A surface rich in carboxylates poses a problem for any binder: charged groups that leave water need new partners, while the hydrocarbon around them needs close packing. The site considered here, on a Fido domain-containing protein from Bacillota, was such a surface, with aspartates and glutamates set among basic and nonpolar residues in helices and adjoining loops. The binder was an antibody Fv. All structures and outcomes below came from computation, and none was measured in an experiment.

Target sequence: MIRVLNIENIILFHEKIIKETGGSKGVRDIRLIESALNRPFMTYDGRDLYSSNIEKIAVIMHSLISNHGFVDGNKRIGIAVMLILLKMNKLMITYTQDELIDLGLKTAEGTIDEKDIINWIKEHIRE

Starting Fv: VH: QVQLVQSGAEVKKPGSSVKVSCKASGGTFSNQRTNWVRQAPGQGLEWMGGIKPGYDLINYAQKFQGRVTITADKSTSTAYMELSSLRSEDTAVYYCARRPRYEGGSIFAMDVWGQGTTVTVSS VL: QSVLTQPPSASGTPGQRVTISCSGSSSLSSNTRINWYQQLPGTAPKLLIYDNNKRPSGVPDRFSGSKSGTSASLAISGLQSEDEADYYCAARDWSLRAIVFGGGIKLTVL

Predicted complex (target, then binder):
Amino acid sequence: MIRVLNIENIILFHEKIIKETGGSKGVRDIRLIESALNRPFMTYDGRDLYSSNIEKIAVIMHSLISNHGFVDGNKRIGIAVMLILLKMNKLMITYTQDELIDLGLKTAEGTIDEKDIINWIKEHIRE
Amino acid sequence: QVQLVQSGAEVKKPGSSVKVSCKASGGTFSNQRTNWVRQAPGQGLEWMGGIKPGYDLINYAQKFQGRVTITADKSTSTAYMELSSLRSEDTAVYYCARRPRYEGGSIFAMDVWGQGTTVTVSS
Amino acid sequence: QSVLTQPPSASGTPGQRVTISCSGSSSLSSNTRINWYQQLPGTAPKLLIYDNNKRPSGVPDRFSGSKSGTSASLAISGLQSEDEADYYCAARDWSLRAIVFGGGIKLTVL
Repeated sequence: MIRVLNIENIILFHEKIIKETGGSKGVRDIRLIESALNRPFMTYDGRDLYSSNIEKIAVIMHSLISNHGFVDGNKRIGIAVMLILLKMNKLMITYTQDELIDLGLKTAEGTIDEKDIINWIKEHIRE
Repeated sequence: QVQLVQSGAEVKKPGSSVKVSCKASGGTFSNQRTNWVRQAPGQGLEWMGGIKPGYDLINYAQKFQGRVTITADKSTSTAYMELSSLRSEDTAVYYCARRPRYEGGSIFAMDVWGQGTTVTVSS
Repeated sequence: QSVLTQPPSASGTPGQRVTISCSGSSSLSSNTRINWYQQLPGTAPKLLIYDNNKRPSGVPDRFSGSKSGTSASLAISGLQSEDEADYYCAARDWSLRAIVFGGGIKLTVL
């Protein structure tokens, strides 16, 4: 069973990120954040569309960034939530800050999709 | 410490297939990427593909897509590279290479190399 | 079209400092990390530098790497006759989903 963050925790975490790193506060559209958190649990023909914890985490990260549910800091919260969920689910990764920044930028640009993020996570797992 | 030992040299006819093995000793096999790199006589290094067995993550260089198959057997700590429809230009030394357990920095560095397997394709 | 470009050869004399270049194409991110491999005649390649400028255990500190934008350099100070080898830069290319090598540079020690 995947361990997840609820929407209240994500909003609080976003506020902390903005306070510590700058930018405009606030939620632009809470339903876009809800959509990102619900997307990994979508089913088709009675089966999960995203069956693994890695797949679910990648979809949350991608959707938080791409849906633009916050006024500002959508890349930062998407990346942060991905890292938190990986840790909560005992998926230890290693990376450089440059790799992480590049992942976030390419996701926001639409240059990479969920499959690319899934593979990024799999490649960076140590252990 | 970690050592990669490859299968012996092979001579093949055009149109046939070759399957090269790469056995790891020491270190952890299932969470380490094994890469395949070839080098034709007098030429540079060319990445063919790789496998990370623990997550069934397999990547192929576009040039070899459709002709190369990379697999692994975790029970014997052995990776395999099979190249089909061989041509004379596939004559090369084939290396396996891997990074042992990550210790900070890039996961794509290759610090342990096999001895190489010479494959000669002649008519 | 090569993702990583190296000149075909370089030379130096013992004791000199030699710099070996590697140019990345515009398809590489400025965040791309460069690894360097040394290949002595008749042997498998050896990892010399990883992550632009880090040395594996056992590599002498006279080998150093640097990177500016998409261009990378390997410097060899106090050149020795045993440094005569082929040198390859390598990177992860996310657009190709591949590891790519430069064409290699043959270093001759005169």

Residues are numbered sequentially along each chain, not by an antibody scheme. In the starting model, target Glu123 formed a salt bridge with heavy-chain Arg33 and was surrounded by heavy-chain Leu57, Ile107 and Phe108. Nearby, heavy-chain Lys52 donated hydrogen bonds to the target backbone, and heavy-chain Tyr55 lay against target Ile54, Lys122 and Ile125. Light-chain Ser29, Trp94 and Arg97 met target Asp102, Trp120 and Asp116, respectively. Each step was made on the incumbent, the best design up to that point, and judged against it.

Carrying heavy-chain p.Ile107Lys in CDR-H3, the binder formed a predicted interaction with the target that roughly matched the incumbent's. Isoleucine had rested against target Glu123 and His124. Lysine kept the His124 contact but exchanged Glu123 for packing and a hydrogen bond with target Thr94. Elsewhere, heavy-chain Arg33 added packing against target Glu123, and heavy-chain Glu103 paired with target Arg126. The new polar contacts may only have repaid the cost of shedding water, and the replacement was not kept.

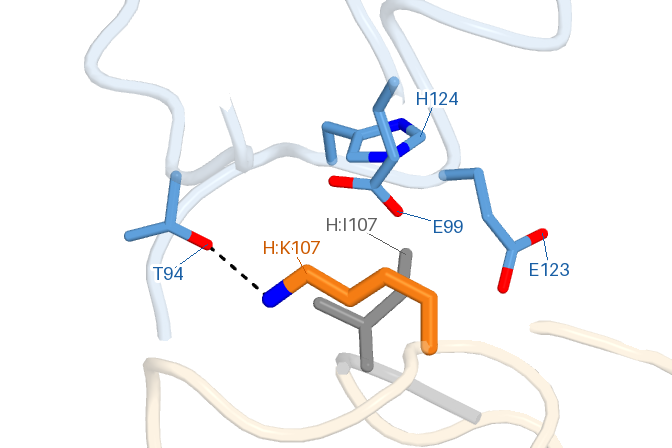
Heavy-chain p.Ile107Lys near target Thr94, Glu123 and His124, with the old side chain in gray, the new one in orange and target residues in blue. Here and below, any dashes link polar atoms that lie close in one sampled model; the text follows the consensus of the predictions, so the two can differ.

Heavy-chain p.Tyr55Trp, in CDR-H2, appeared inconsequential for predicted binding. The indole covered the same target residues as the phenol had: Ile54, Lys122 and Ile125. Two isoleucines and the methylenes of a lysine can make a good bed for a ring, but the larger ring found no further partner, and tyrosine stayed.

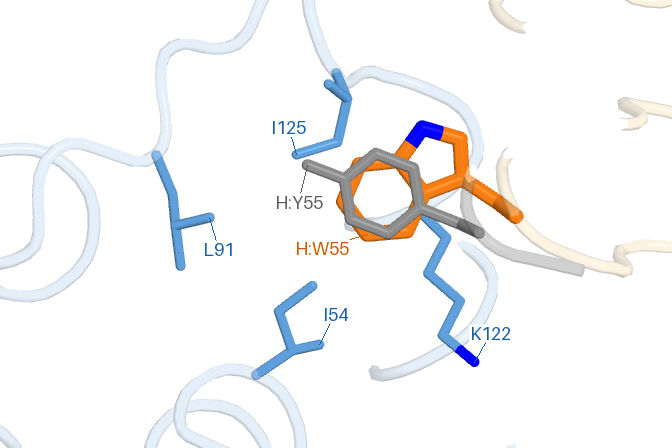
Heavy-chain p.Tyr55Trp with target Ile54, Leu91, Lys122 and Ile125.

Predicted affinity was compromised by light-chain p.Arg33Tyr, in CDR-L1. The arginine had only grazed target Glu99, and the tyrosine variant could not be placed reliably on the target. A rigid ring may have fitted poorly where a flexible chain could adjust, although no contacts were available to show this. The incumbent stood.

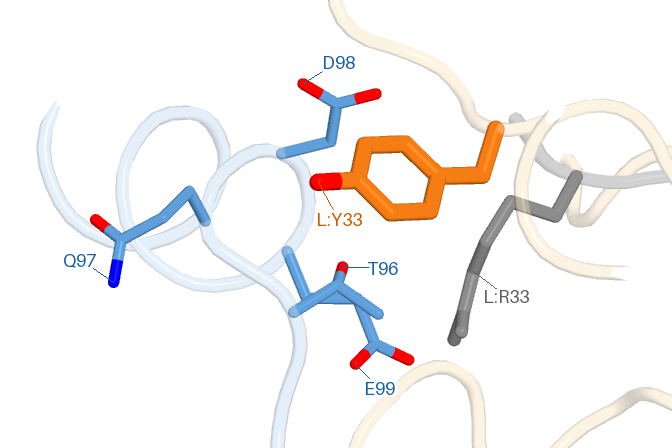
Light-chain p.Arg33Tyr with target Thr96, Gln97, Asp98 and Glu99.

With light-chain p.Ser29Thr, in the same loop, the modelled interaction was weaker than the incumbent's. Serine had made a hydrogen bond to target Asp102, whereas the variant yielded no dependable structure of the complex. Since threonine retains the hydroxyl, its extra methyl group may have crowded the loop or turned the hydroxyl away. Serine was retained.

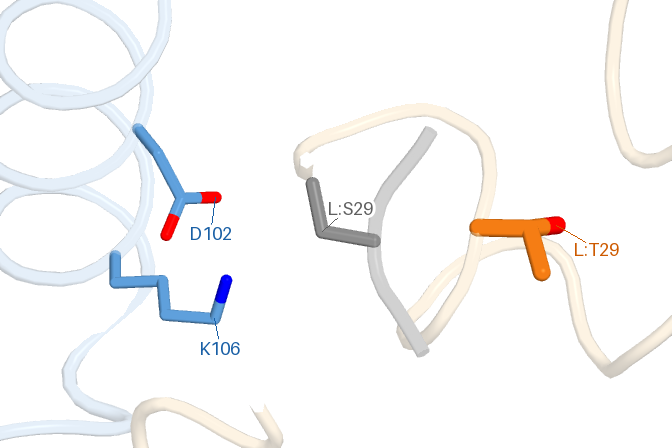
Light-chain p.Ser29Thr with target Asp102 and Lys106.

In the next step, heavy-chain p.Ile107Val appeared to make little difference to computed binding. Although one carbon smaller, valine still reached target Glu123 and His124. Heavy-chain Arg33 again added packing on Glu123, and heavy-chain Gly104 gained a backbone hydrogen bond with target Thr94. The position seemed tolerant of both size and charge, and the incumbent was unchanged.

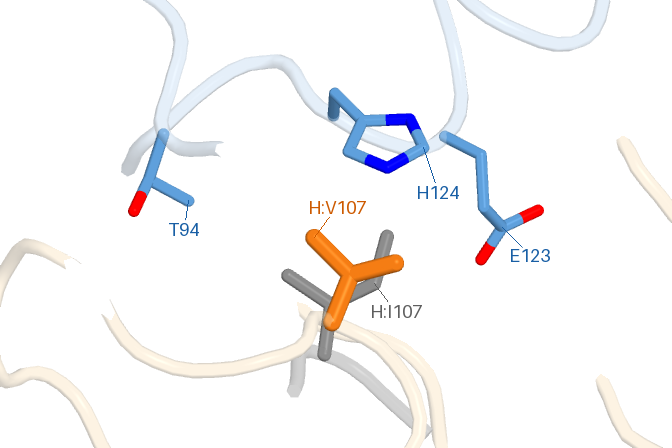
Heavy-chain p.Ile107Val with target Thr94, Glu123 and His124.

For heavy-chain p.Asn59His, in CDR-H2, the expected affinity was compromised. Asparagine had lain just within reach of target Glu123, and with histidine the arrangement of the complex became uncertain. The imidazole was possibly too bulky for a place where several binder side chains converged. It was not carried forward.

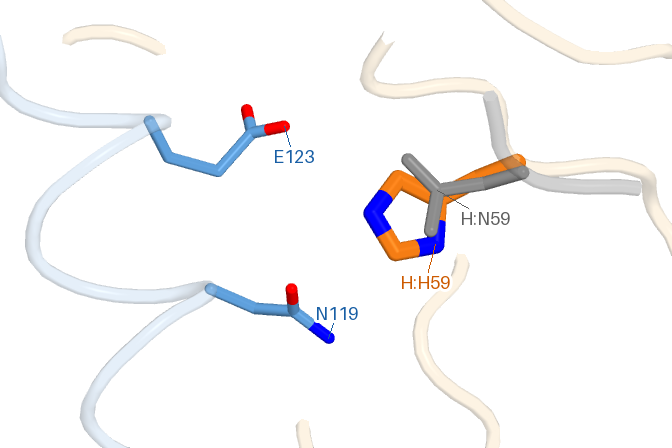
Heavy-chain p.Asn59His with target Asn119 and Glu123.

Carrying both heavy-chain p.Arg33Asn in CDR-H1 and heavy-chain p.Leu57Asp in CDR-H2, the binder was predicted to interact far more weakly than the incumbent. Arginine had supplied a salt bridge to target Glu123, and leucine had covered target Asn119 and Glu123. No trustworthy model of the new complex emerged. Removing a positive charge and adding a negative one beside a glutamate, at the expense of nonpolar packing, was a plausible cause, but the two effects could not be separated. Both replacements were dropped.

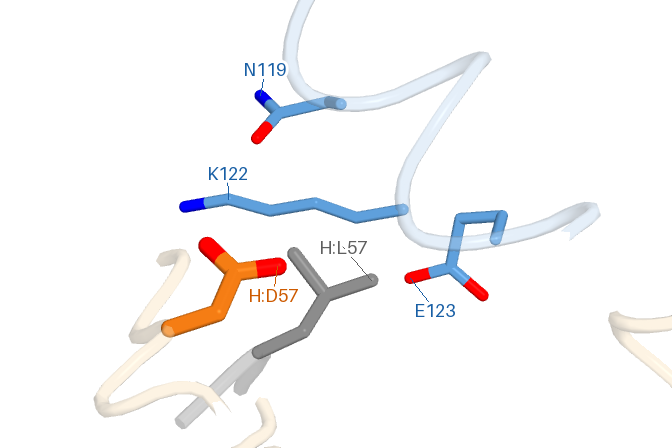
Heavy-chain p.Leu57Asp with target Asn119, Lys122 and Glu123.

Heavy-chain p.Asn59Asp appeared neutral for predicted binding. The amide's marginal contact with target Glu123 became a close approach of like charges, yet no clear penalty followed. Aspartate has nearly the shape of asparagine, so the contrast with histidine suggested that size mattered more than charge here, at least in this incumbent. Asparagine remained.

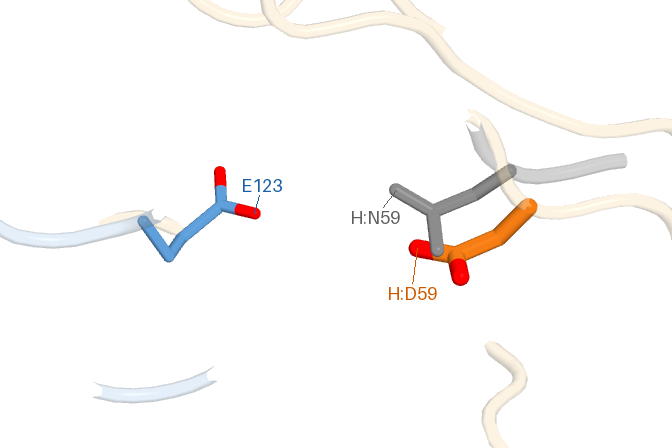
Heavy-chain p.Asn59Asp with target Glu123.

For heavy-chain p.Ile107Pro and p.Phe108Tyr, made together in CDR-H3, the predicted affinity was improved. Proline preserved the packing against target Glu123 and His124, tyrosine preserved that against Glu123, and heavy-chain Arg33 added its own. That addition had also occurred in neutral steps, so the contacts did not explain the gain. Proline may have stiffened the loop, and the tyrosine hydroxyl may have suited the polar surroundings, but neither was tested alone. The double variant became the incumbent.

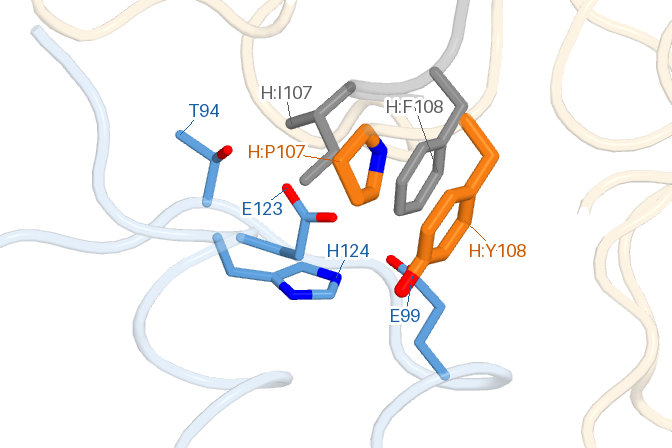
Heavy-chain p.Ile107Pro and p.Phe108Tyr with target Thr94, Glu99, Glu123 and His124.

With heavy-chain p.Arg33Ile, the computed interaction was far stronger than the incumbent's. Arginine had offered target Glu123 both packing and a salt bridge, and isoleucine offered packing alone. However, heavy-chain Asn59 now formed a hydrogen bond to that glutamate, heavy-chain Thr28 formed one to target Glu127, and heavy-chain Tyr55 gained a backbone hydrogen bond with target Lys122, against which heavy-chain Lys52 no longer packed. A compact nonpolar residue probably let its neighbours settle into contacts worth more than the ion pair. This variant took over as incumbent.

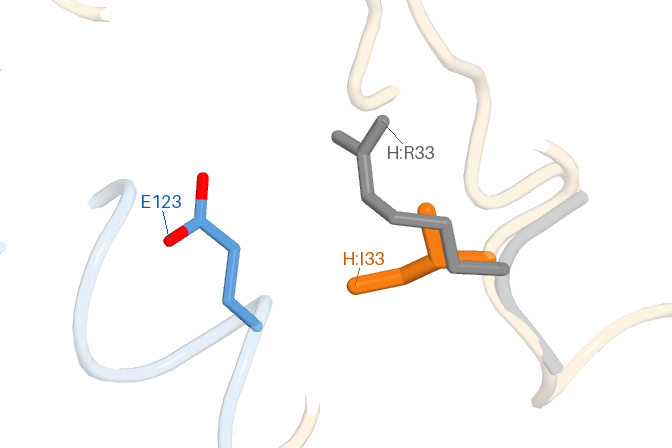
Heavy-chain p.Arg33Ile with target Glu123.

Heavy-chain p.Lys52Ile and p.Asn59Phe, combined in CDR-H2, appeared severely detrimental to predicted binding. Lysine had donated hydrogen bonds to the backbone of target Lys122, Glu123 and Ile125, and asparagine had bonded to Glu123. Both new residues merely leaned on that glutamate, and heavy-chain Asn31, heavy-chain Leu57 and light-chain Trp94 each lost some packing. An ammonium group suits the exposed carbonyls at the end of a helix, so the pair probably left target oxygens without donors. The share of each replacement was unknown, and neither was kept.

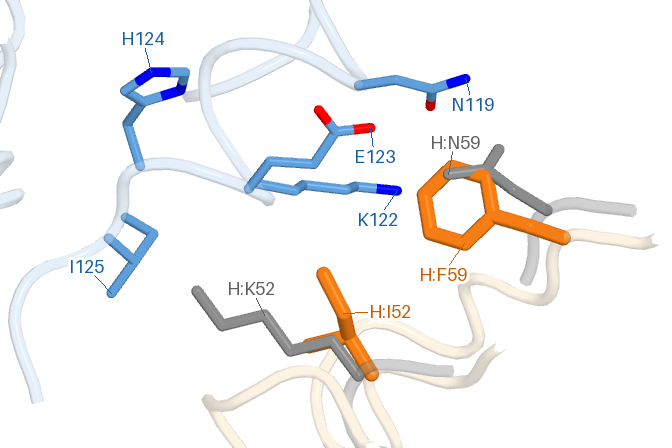
Heavy-chain p.Lys52Ile and p.Asn59Phe with target Asn119, Lys122, Glu123, His124 and Ile125.

For heavy-chain p.Tyr55Asp, the modelled affinity was greatly compromised. Aspartate kept the packing and backbone hydrogen bond with target Lys122 but no longer reached target Ile54 or Ile125. Other losses included the hydrogen bonds from heavy-chain Lys52 to target Ile125 and from heavy-chain Thr28 to target Glu127, and a new salt bridge between heavy-chain Arg99 and Glu127 did not compensate. A short, charged side chain was evidently poor cover for this hydrophobic patch, and the incumbent held.

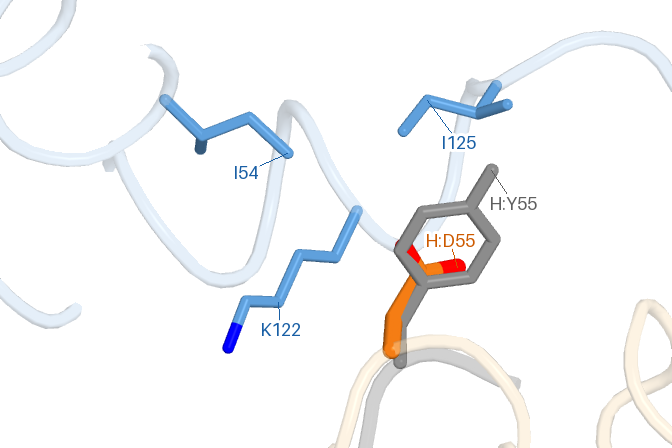
Heavy-chain p.Tyr55Asp with target Ile54, Lys122 and Ile125.

Carrying heavy-chain p.Tyr55Phe, the binder about equalled the incumbent in predicted strength. Phenylalanine reproduced the packing against target Ile54, Lys122 and Ile125, along with the backbone hydrogen bond. Read beside the tryptophan and aspartate variants, this implied that the ring did the work and the hydroxyl was dispensable. Tyrosine was left in place.

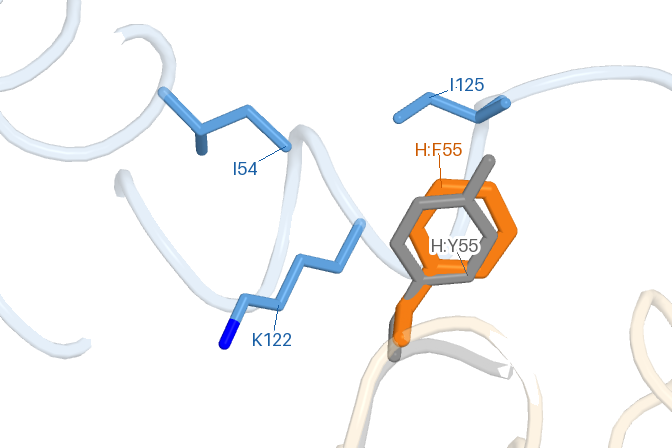
Heavy-chain p.Tyr55Phe with target Ile54, Lys122 and Ile125.

Light-chain p.Arg97Ile, in CDR-L3, appeared strongly detrimental to computed binding. Arginine had joined a salt bridge with target Asp116 to a hydrogen bond with the backbone of target Thr111, whereas isoleucine only brushed target Asp116 and Asn119. Light-chain Arg33 and Trp94 gained hydrogen bonds elsewhere, but Trp94 and heavy-chain Ser106 lost some packing. This position seemed to need the reach and polar tip of arginine, which was retained.

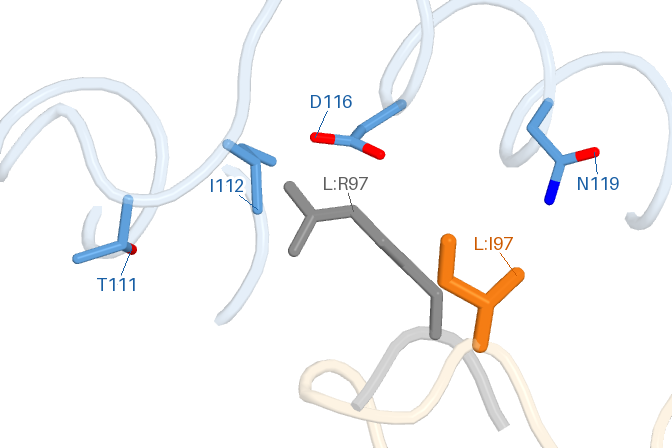
Light-chain p.Arg97Ile with target Thr111, Ile112, Asp116 and Asn119.

For light-chain p.Arg33Ile, the expected affinity was improved. In the incumbent, this arginine lay against target Thr96 and Asp98 and formed a salt bridge with the latter. Isoleucine packed against Thr96 and Glu99 instead. Light-chain Asn31 gained a hydrogen bond to target Asp98, heavy-chain Ser106 traded packing for a hydrogen bond with target Glu99, and the backbones of heavy-chain Gly105 and target Tyr95 became hydrogen-bonded, although heavy-chain Thr28 lost its bond to target Glu127. Being smaller than arginine or tyrosine, isoleucine may have let both loops seat better. The variant became the incumbent.

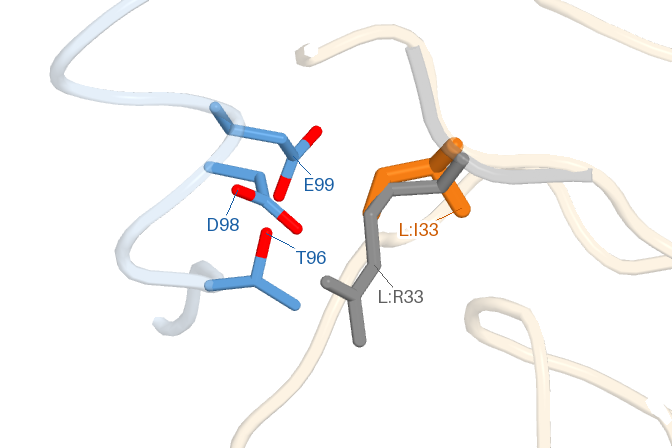
Light-chain p.Arg33Ile with target Thr96, Asp98 and Glu99.

With light-chain p.Asn31Arg, in CDR-L1, the modelled interaction was on a par with the incumbent's. Both residues lay against target Asp98, Ile101 and Asp102, and the hydrogen bond to Asp98 became a salt bridge. The added attraction was perhaps offset by the cost of desolvating and ordering a long side chain. Asparagine stayed.

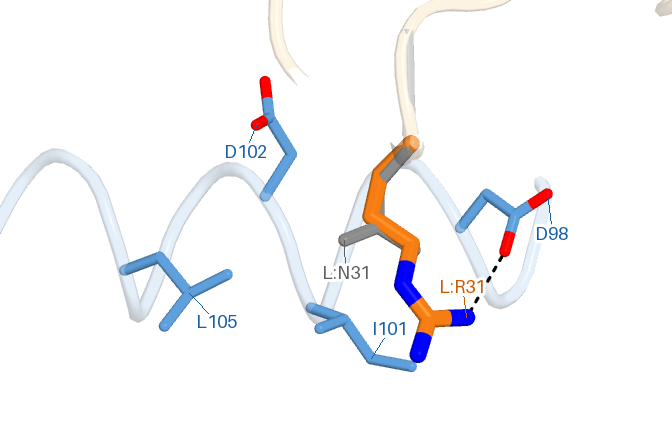
Light-chain p.Asn31Arg with target Asp98, Ile101, Asp102 and Leu105.

Light-chain p.Ser95Asp, in CDR-L3, appeared inconsequential for predicted binding. Serine and aspartate alike made only glancing contact with target Thr111, so the new charge presumably remained in water at the rim of the interface. The replacement was not adopted.

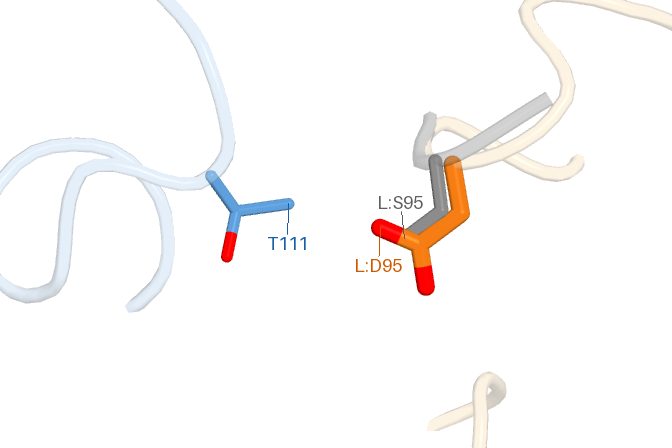
Light-chain p.Ser95Asp with target Thr111.

The best design of the series thus carried heavy-chain p.Arg33Ile, p.Ile107Pro and p.Phe108Tyr together with light-chain p.Arg33Ile. It ranked far above the start in predicted binding, and its interface was modelled with confidence.

Final Fv: VH: QVQLVQSGAEVKKPGSSVKVSCKASGGTFSNQITNWVRQAPGQGLEWMGGIKPGYDLINYAQKFQGRVTITADKSTSTAYMELSSLRSEDTAVYYCARRPRYEGGSPYAMDVWGQGTTVTVSS VL: QSVLTQPPSASGTPGQRVTISCSGSSSLSSNTIINWYQQLPGTAPKLLIYDNNKRPSGVPDRFSGSKSGTSASLAISGLQSEDEADYYCAARDWSLRAIVFGGGIKLTVL

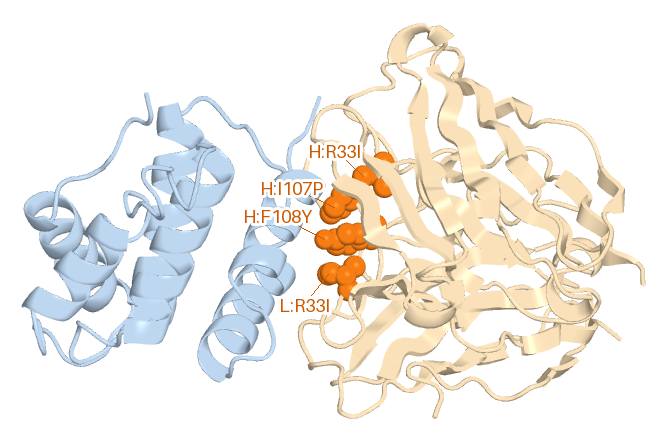
The whole final complex, with the target in pale blue, the binder in pale orange and the side chains that differ from the start as orange spheres.

The predictions favored a binder that enclosed target Glu123 with both hydrocarbon and polar partners. In the final model, heavy-chain Ile33, Leu57, Pro107 and Tyr108 supplied the packing, heavy-chain Asn59 and Tyr108 the hydrogen bonds, and light-chain Arg92 the countercharge. Beside this cluster, the models favored an aromatic ring at heavy-chain position 55 over target Ile54 and Ile125, and a donor such as lysine at heavy-chain position 52 for the target backbone, although that lysine was never replaced alone. On the light chain they favored Arg97 for target Asp116 and Thr111, a small hydroxyl at position 29 for target Asp102, and either asparagine or arginine at position 31 for target Asp98. Light-chain Trp94, never varied, added broad packing.

The predictions disfavored aspartate on the hydrophobic patch, threonine at light-chain position 29, and bulky rings at heavy-chain position 59 or light-chain position 33. They also disfavored the paired replacements that stripped donors from around target Glu123 or traded packing and positive charge there for an amide and an acid. Acidic as the site was, it did not reward every salt bridge. Arginine was preferred where it gripped both a carboxylate and the target backbone, but at position 33 of either chain the models preferred a compact isoleucine, with neighbouring residues supplying the hydrogen bonds.